# Fitting an antibody to a YCII-related domain-containing protein

A protein surface rich in lysine, arginine, aspartate, glutamate and glutamine is already comfortable in water. To bind it, an antibody must replace the hydrogen bonds of the water it displaces and accommodate charges of both signs. That is the problem posed by this site on a YCII-related domain-containing protein, a helical stretch and its neighbouring loops and strands.

Target sequence: MKYFAALAPMKDAQKSKEYRQQHLDFLKEQREAGHVFMYGRFADGAGGLVIYRGESLEAVEALVRQDPYVTSGARHYEVHEWDMQTDYTIQA

Starting antibody Fv: VH: QVQLVQSGAEVKKPGASVKVSCKASGYTFEELVINWVRQAPGQGLEWMGWIGNNSGNTDYAQKVQGRVTMTADTSTSTAYMDLRSLRSDDTAVYYCARGLSETSNEDEEVWGQGTTVTVSS VL: DIVMTQTPLSLSVTPGQPASISCKSSQSLQVSSGRHFLYWYLQKPGQPPQLLIYEDSNRLSGVPDRFSGSGSGTDFTLKISRVEAEDVGIYYCMQNLHEFETFGQGTKVEIK

The predicted pose of the binder on its target:
Amino acid sequence: MKYFAALAPMKDAQKSKEYRQQHLDFLKEQREAGHVFMYGRFADGAGGLVIYRGESLEAVEALVRQDPYVTSGARHYEVHEWDMQTDYTIQA
Amino acid sequence: QVQLVQSGAEVKKPGASVKVSCKASGYTFEELVINWVRQAPGQGLEWMGWIGNNSGNTDYAQKVQGRVTMTADTSTSTAYMDLRSLRSDDTAVYYCARGLSETSNEDEEVWGQGTTVTVSS
Amino acid sequence: DIVMTQTPLSLSVTPGQPASISCKSSQSLQVSSGRHFLYWYLQKPGQPPQLLIYEDSNRLSGVPDRFSGSGSGTDFTLKISRVEAEDVGIYYCMQNLHEFETFGQGTKVEIK
């Protein structure tokens, strides 16, 4: 199981406000399916970050393309495999 | 041409409701939100909220939360703002506006002509 | 809860002279990409507001080049290099980055 950082920089602020609930609903579905580990928006408003769990970059990119933020044009996106490190205990 | 045309002036008693309409033309109504902004006599602009014409989502300013409902009718390309439990300090010109959108290639911001709502006893 | 503070609130200008309006926000309007979510409006007497400048420094089509916006972070300025009679009205700054859209109090520009 690999981890992927999906950055979603702001593209269209008004569309980001309009489609926020649909985006959150999508993330809930992906969390329930085990595909999303962590998510949140940047405090400065630059966009958001979603940490995916998956087998390959291609599989994760296919999920990201279904995000209402991406399909509506509210956000740009880029996805990177992330070798996640921490000194803290993380609970699922 | 992009145009927003609002309903006519209203005179109301305290405690009543008002529903202002905003008919859009010249663009795809569903693609962009409508913002509502009011201006009391001699005062500045006060944002009231927005309605997403496709999603049906809304967000309202704290001062009017619980008294306002914003809706949209895509079949007529018309947005509505319903303000209830009117008070004298709701006397204002009410504007609808559609902003720019990079995604929808809209490079023009358009405001309605304004609707004067007077609340007096 | 973003507060937008304009100074001055009123400005009386001799025709052909420059004018400068300050807008300060209680939180940064600049994001890490370098974009500034700050907008300038003019409301001429008896008219609805009209957008002049979007994202700090970009003039809309048809806005004269005597209007310019600049700033960063929390501090923004609208300048009119030579004020003309048609520039009379109330100028508002606005932000749409955080929470809700928020307007400044307005700056009334008059001709002496």
């Amino acid at each position: 199981m690999k981890y992927f950082a999906a950055l979603a920089p702001m593209k269209d602020a008004q569309k980001s406000k309009e489609y926020r609930q649909q985006h959150l609903d999508f993330l809930k579905e992906q969390r329930e399916a085990g595909h999303v580990f962590m998510y949140g928006r940047f405090a400065d408003g630059a966009g958001g970050l979603v940490i995916y769990r998956g087998e390959s970059l291609e599989a994760v990119e296919a999920l990201v393309r279904q995000d209402p933020y991406v399909t509506s044009g509210a956000r740009h996106y880029e996805v990177h495999e992330w070798d996640m490190q921490t000194d803290y205990t993380i609970q699922a | 041409q992009v145009q927003l045309v609002q309903s006519g002036a209203e005179v109301k008693k305290p405690g009543a409701s008002v529903k202002v309409s905003c008919k859009a033309s010249g663009y795809t109504f569903e693609e962009l939100v409508i913002n509502w902004v009011r201006q009391a006599p001699g005062q500045g602009l006060e944002w009231m909220g927005w309605i997403g014409n496709n999603s049906g989502n809304t967000d309202y300013a704290q001062k009017v939360q619980g008294r306002v409902t914003m809706t949209a009718d895509t079949s007529t390309s018309t947005a509505y703002m319903d303000l209830r439990s009117l008070r004298s300090d709701d006397t204002a010109v009410y504007y609808c506006a559609r902003g720019l959108s990079e995604t929808s290639n809209e490079d023009e911001e358009v405001w309605g002509q304004g609707t004067t709502v007077t609340v007096s006893s | 809860d973003i507060v937008m503070t304009q100074t001055p609130l009123s400005l009386s200008v001799t025709p052909g002279q420059p004018a400068s309006i300050s807008c300060k926000s209680s939180q940064s309007l600049q994001v890490s990409s370098g974009r500034h979510f700050l907008y300038w409006y003019l409301q001429k007497p008896g008219q609805p507001p009209q957008l002049l400048i979007y994202e700090d420094s970009n003039r809309l089509s048809g806005v004269p080049d005597r209007f310019s916006g600049s700033g960063s972070g929390t501090d923004f300025t609208l300048k009119i290099s030579r004020v003309e009679a048609e520039d009379v009205g109330i100028y508002y700054c606005m932000q749409n980055l955080h929470e809700f859209e928020t307007f400044g109090q307005g700056t009334k520009v008059e001709i002496k």

Antibody residues carry HC for the heavy chain or LC for the light chain, and residues with neither label belong to the target. Numbering runs sequentially along each chain. All structures and binding outcomes here are computed predictions, not measurements. Each trial modifies the working design, the best one so far.

## Trial 1: HC N35H

The starting antibody has no reliable pose on the target, so HC Asn35 in CDR-H1 has no assignable partner. Does a larger histidine help?

Result: The variant ranks worse and is dropped. Its placement is still uncertain, so contacts cannot explain why.

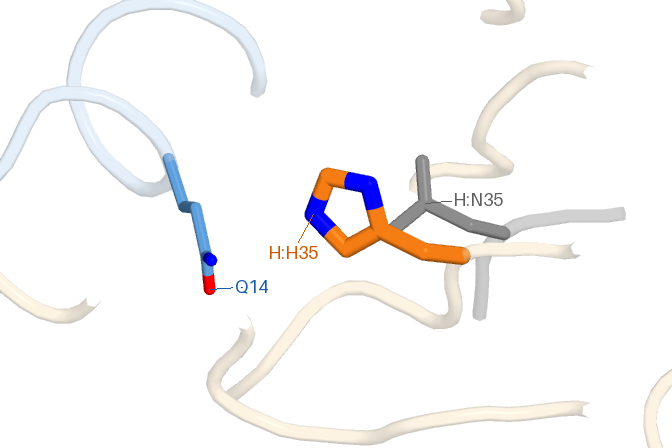
HC N35H near target Gln14, with the old side chain gray, the new one orange and target residues blue. In every panel, a dashed line is a polar contact in that particular model; the discussion ignores those that don't recur across predictions.

## Trial 2: HC V33Y, HC T103Y and LC N96D

These positions in CDR-H1, CDR-H3 and CDR-L3 likewise have no known contacts. What do two aromatic rings and a negative charge do?

Result: Together they rank worse, again without a settled pose. No single substitution can be blamed, and the starting design stays.

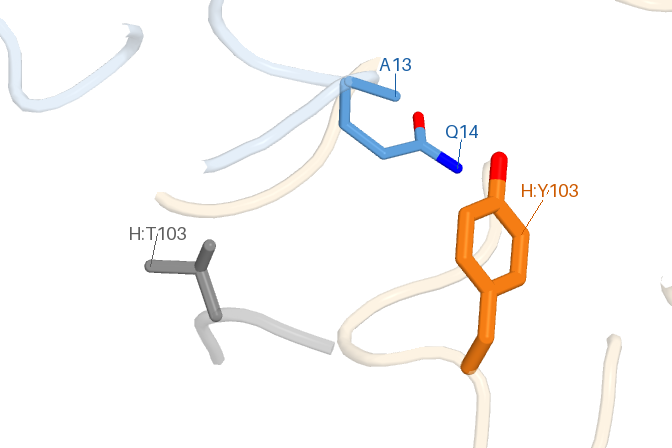
HC T103Y near target Ala13 and Gln14, with the old binder laid onto the new pose.

## Trial 3: HC N57D

HC Asn57 lies in CDR-H2, its contacts also undefined. What happens when it gains a negative charge with little change in shape?

Result: The variant ranks far better and becomes the working design. A well-defined pose appears, in which HC Asp57 forms a salt bridge with Arg20 and rests against Gln21. That charge pairing probably helps anchor the loop.

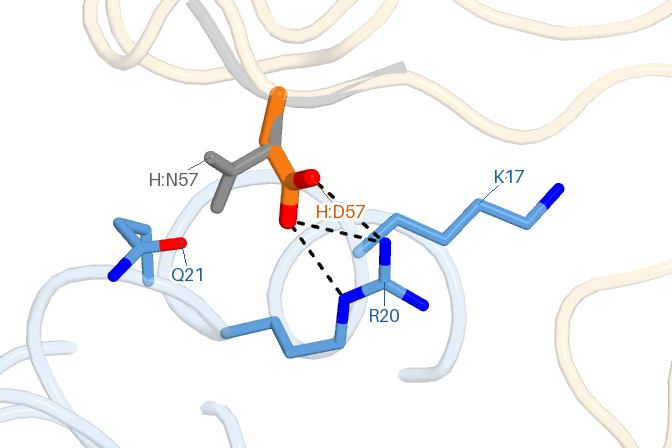
HC N57D with target Lys17, Arg20 and Gln21, the old binder laid onto the new pose.

## Trial 4: HC G52H

HC Gly52 in CDR-H2 only grazes Glu18. Can histidine make more of that contact?

Result: It ranks far worse and is discarded. The pose becomes uncertain, suggesting too little room for a ring.

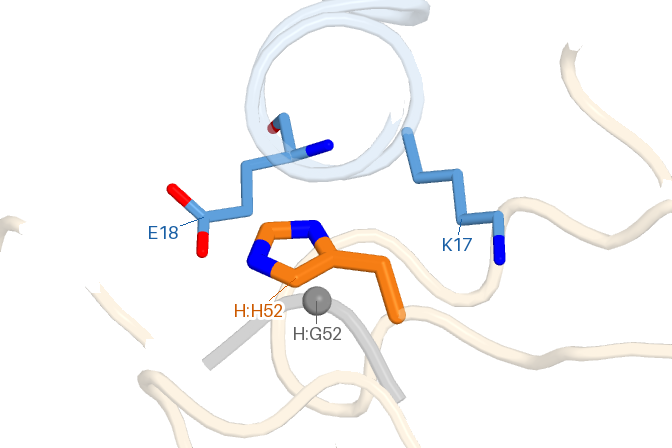
HC G52H with target Lys17 and Glu18.

## Trial 5: HC N53M

Next door, HC Asn53 hydrogen-bonds to Glu18 through its backbone. Does swapping its side chain for methionine matter?

Result: The design ranks far worse and loses its defined pose, so asparagine stays. The contact alone does not explain this, since methionine has the same backbone. Asparagine may support the loop's shape.

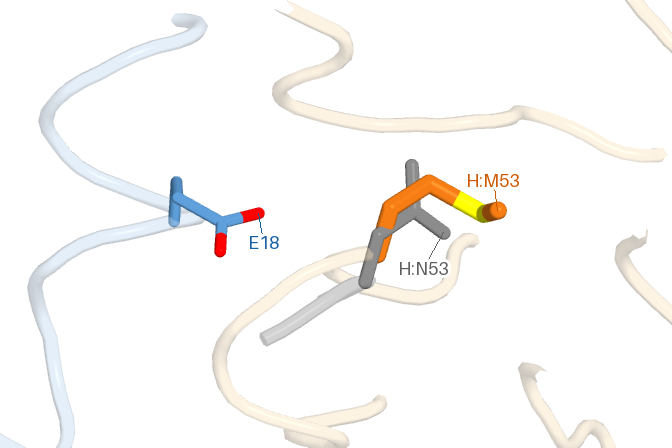
HC N53M with target Glu18.

## Trial 6: HC G52Y

HC Gly52 still just brushes Glu18. How does tyrosine, with its hydrogen-bonding hydroxyl, fare there?

Result: Tyrosine ranks far worse and is rejected. As with histidine, no reliable pose remains, which again points to crowding.

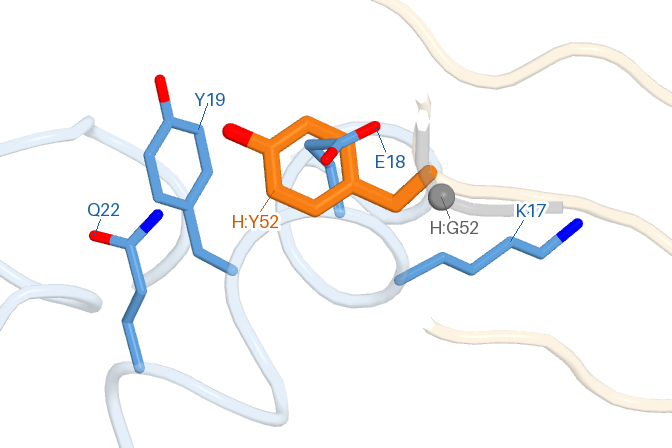
HC G52Y laid onto the earlier pose, with target Lys17, Glu18, Tyr19 and Gln22.

## Trial 7: LC S33Y

LC Ser33 in CDR-L1 makes no consistent contact with the target. What does tyrosine do here?

Result: This substitution ranks better and is carried forward. LC Tyr33 lies against His76, so its longer side chain probably reaches surface that serine cannot.

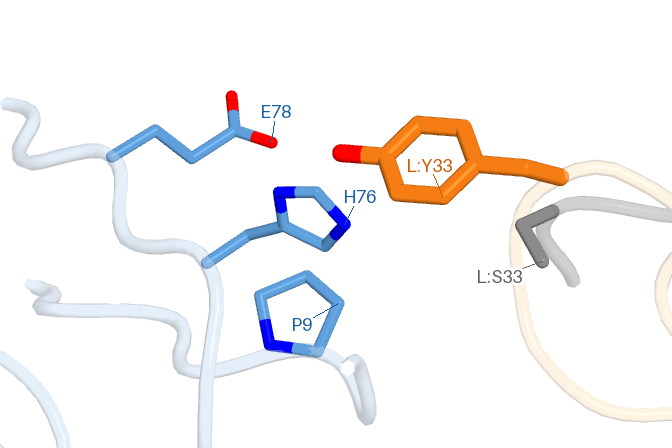
LC S33Y with target Pro9, His76 and Glu78.

## Trial 8: HC N54S

The backbone of HC Asn54 in CDR-H2 hydrogen-bonds to Glu18. Is a shorter serine preferable?

Result: The ranking is about the same, and the working design is unchanged. Serine keeps the backbone bond and adds hydrogen bonds to Glu18 and Gln22, but HC Ser55 loses its backbone bond to Glu18. The gains and loss may cancel.

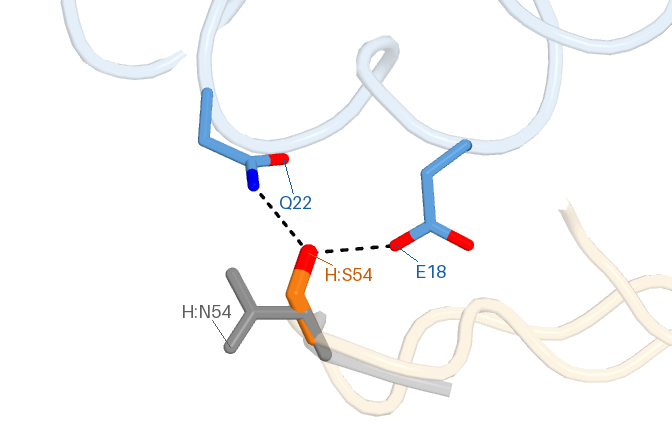
HC N54S with target Glu18 and Gln22.

## Trial 9: HC G52A

Alanine adds one methyl group where HC Gly52 skims Glu18. How does the position respond?

Result: Alanine ranks better and is kept. It packs against Glu18, and HC Ser55 now meets Gln21, although hydrogen bonds from HC Ser55 to Glu18 and HC Thr103 to Lys15 disappear. A methyl seems to fill a space too small for a ring.

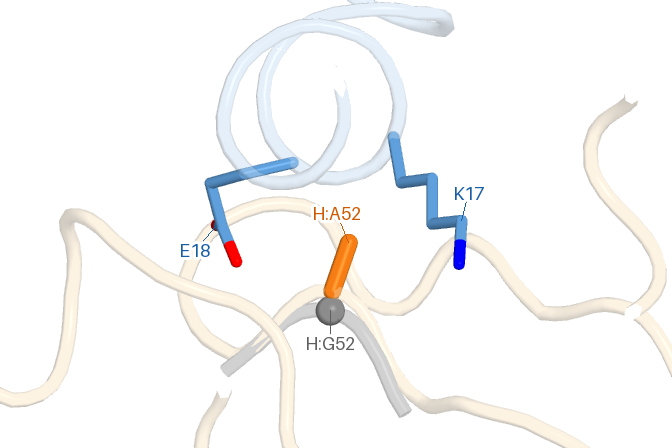
HC G52A with target Lys17 and Glu18.

## Trial 10: HC E30T, HC N54S and LC V31T

HC Glu30 in CDR-H1 grazes Glu18, HC Asn54 bonds to it through the backbone, and LC Val31 in CDR-L1 brushes Gly45. What if all three carry small hydroxyl side chains?

Result: The combination ranks better, and all three join the working design. HC Thr30 lightly touches Glu18 and Tyr19, while HC Ser54 adds bonds to Glu18 and Gln22. LC Thr31 settles against Asp44, Gly45 and Ala46, and LC Ser32 gains a backbone bond to Asp44. HC Thr103 gains bonds to Asp12 and Lys15, while HC Ser104 releases Lys15 and LC Tyr33 leaves His76.

Closer loop packing and one less acid near Glu18 may both help, but the credit cannot be divided.

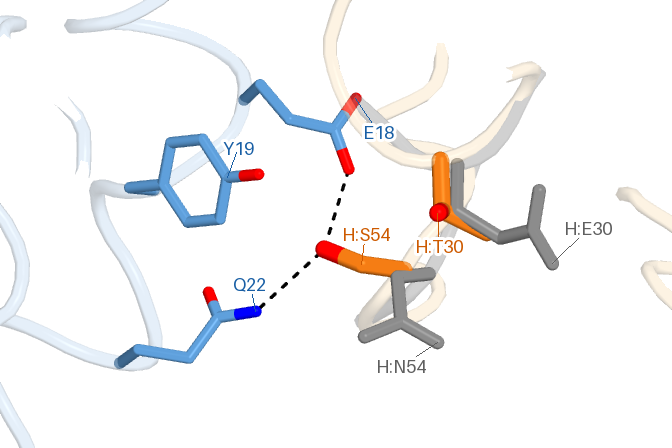
HC N54S and HC E30T with target Glu18, Tyr19 and Gln22.

## Trial 11: HC D59Q

HC Asp59 in CDR-H2 forms a salt bridge with Arg20. What follows when neutral glutamine replaces it?

Result: The ranking hardly moves, and aspartate stays. Glutamine only grazes Arg20, HC Ser104 regains Lys15, and LC Leu97 leaves Gly45. This bridge appears dispensable, perhaps because HC Asp57 also pairs with Arg20.

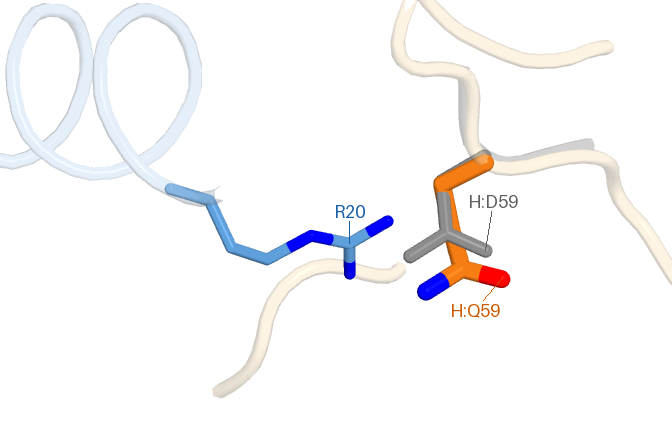
HC D59Q with target Arg20.

## Trial 12: LC T31K

LC Thr31 sits against Asp44, Gly45 and Ala46. Does a positive lysine suit this acid-bearing loop?

Result: Lysine ranks worse and is not adopted. It finds no lasting contact, LC Ser32 loses its bonds to Asp44, and LC Tyr33 comes off Ala46. A compact fit probably matters more here than opposite charge.

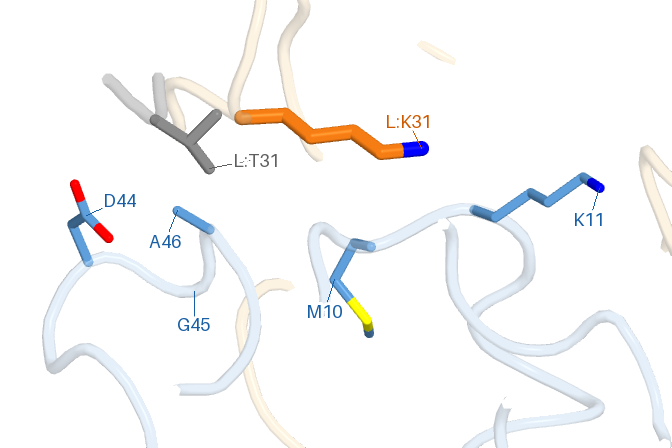
LC T31K with target Met10, Lys11, Asp44, Gly45 and Ala46.

## Trial 13: HC V33N, HC A52D and HC S55N

HC Val33 packs against Lys17 and Glu18 and makes a backbone bond to the latter. HC Ala52 rests on Glu18, and HC Ser55 on Gln21. Do two amides and an acid suit these polar partners?

Result: The variant ranks far worse, has no dependable pose and is set aside. Aspartate beside Glu18 could bring crowding and repulsion, though this trial does not isolate it.

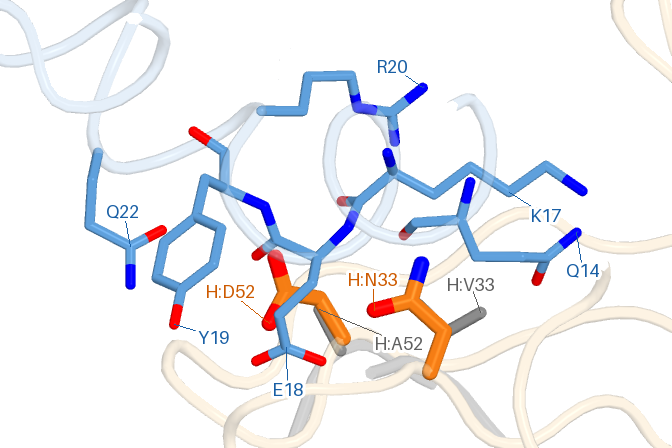
HC V33N and HC A52D laid onto the earlier pose, with target residues including Gln14, Lys17 and Glu18.

## Trial 14: HC L32I, HC S54T and LC N96I

HC Leu32 in CDR-H1 lies against Gln14, HC Ser54 bonds to Glu18 and Gln22, and LC Asn96 bonds to Lys17. How do side chains that branch close to the backbone compare?

Result: They rank far worse, and none is kept. Both isoleucines make only glancing contacts, HC Thr54 holds Glu18 but loses Gln22, and HC Val33 loses its backbone bond to Glu18. New LC packing against Met10, Arg41 and Gly45 apparently cannot offset the lost hydrogen bonds, but each substitution's share is unknown.

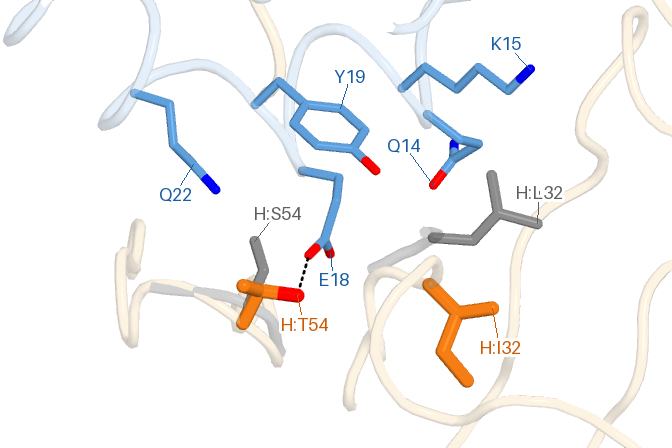
HC S54T and HC L32I with target Gln14, Lys15, Glu18, Tyr19 and Gln22.

## Trial 15: HC T103W, LC R35I and LC L97Y

HC Thr103 packs against Lys11 and Asp12 and hydrogen-bonds to Asp12 and Lys15. LC Arg35 in CDR-L1 bonds to the backbone of Met10 and Lys11, and LC Leu97 in CDR-L3 rests on Gly45. What do two aromatics and an isoleucine bring?

Result: This set ranks far worse, leaving the working design in place. HC Trp103 contacts only Lys11, and LC Ile35 has no steady partner. LC Tyr97 adds a bond to the Asp44 backbone, while LC Thr31 leaves Gly45. The lost polar network is a plausible cause, with no single substitution isolated.

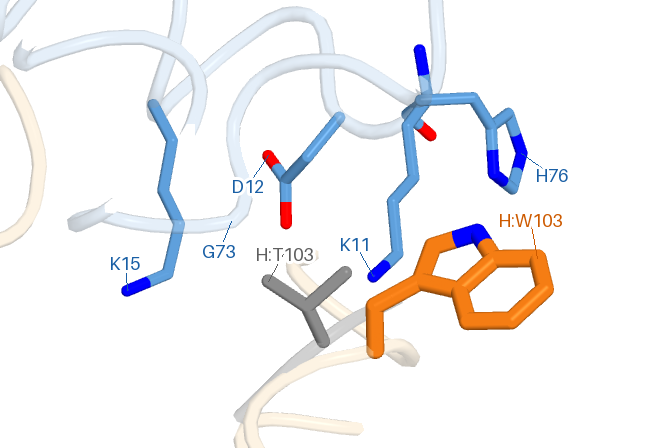
HC T103W with target Lys11, Asp12, Lys15, Gly73 and His76.

## Trial 16: HC A52E

HC Ala52 packs against Glu18. Can a longer, flexible glutamate take its place?

Result: Glutamate ranks far worse, so alanine remains. The pose is no longer defined, probably because of excess size compounded by repulsion from Glu18.

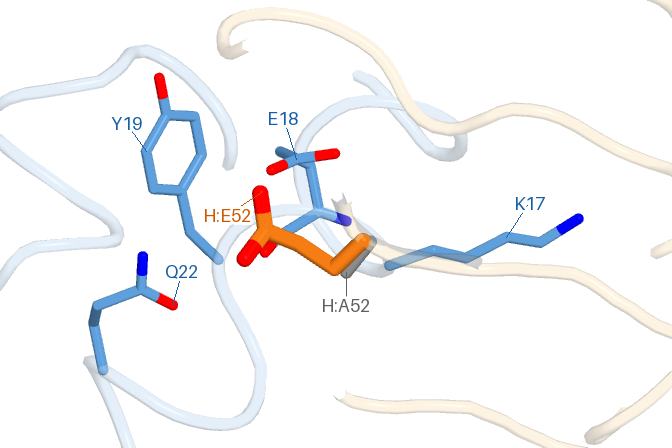
HC A52E laid onto the earlier pose, with target Lys17, Glu18, Tyr19 and Gln22.

## The final design

The best design is the one from trial 10, carrying HC E30T, G52A, N54S and N57D with LC V31T and S33Y. It ranks far better than the start and has a confidently predicted interface.

Final sequence: VH: QVQLVQSGAEVKKPGASVKVSCKASGYTFTELVINWVRQAPGQGLEWMGWIANSSGDTDYAQKVQGRVTMTADTSTSTAYMDLRSLRSDDTAVYYCARGLSETSNEDEEVWGQGTTVTVSS VL: DIVMTQTPLSLSVTPGQPASISCKSSQSLQTSYGRHFLYWYLQKPGQPPQLLIYEDSNRLSGVPDRFSGSGSGTDFTLKISRVEAEDVGIYYCMQNLHEFETFGQGTKVEIK

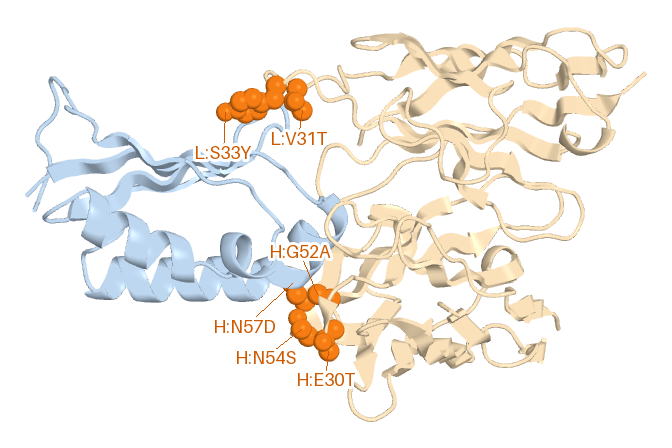
The whole final complex, with the target pale blue, the binder pale orange and side chains that differ from the start as orange spheres.

## What this target wants from a binder

The predictions favor acids facing the target's basic helix residues, above all aspartate at HC 57 opposite Arg20, whereas HC 59 tolerates glutamine. In the final model, LC Glu99 also pairs with Arg20 and Arg41, and LC Glu101 with Lys17, though neither is tested by substitution.

Around Glu18, they favor a close fit with backbone hydrogen bonds: alanine at HC 52 and asparagine at HC 53, accompanied by HC Val33 and HC Ser54. Along the loop from Asp44 to Ala46, they favor compact threonine over lysine at LC 31, and tyrosine at LC 33, which ends up against Pro9 and Ala46.

They disfavor bulky or acidic side chains at HC 52 and methionine at HC 53. Combined substitutions also suggest, less firmly, keeping the hydrogen bonds of HC Thr103, LC Arg35 and LC Asn96 instead of trading them for hydrophobic surface.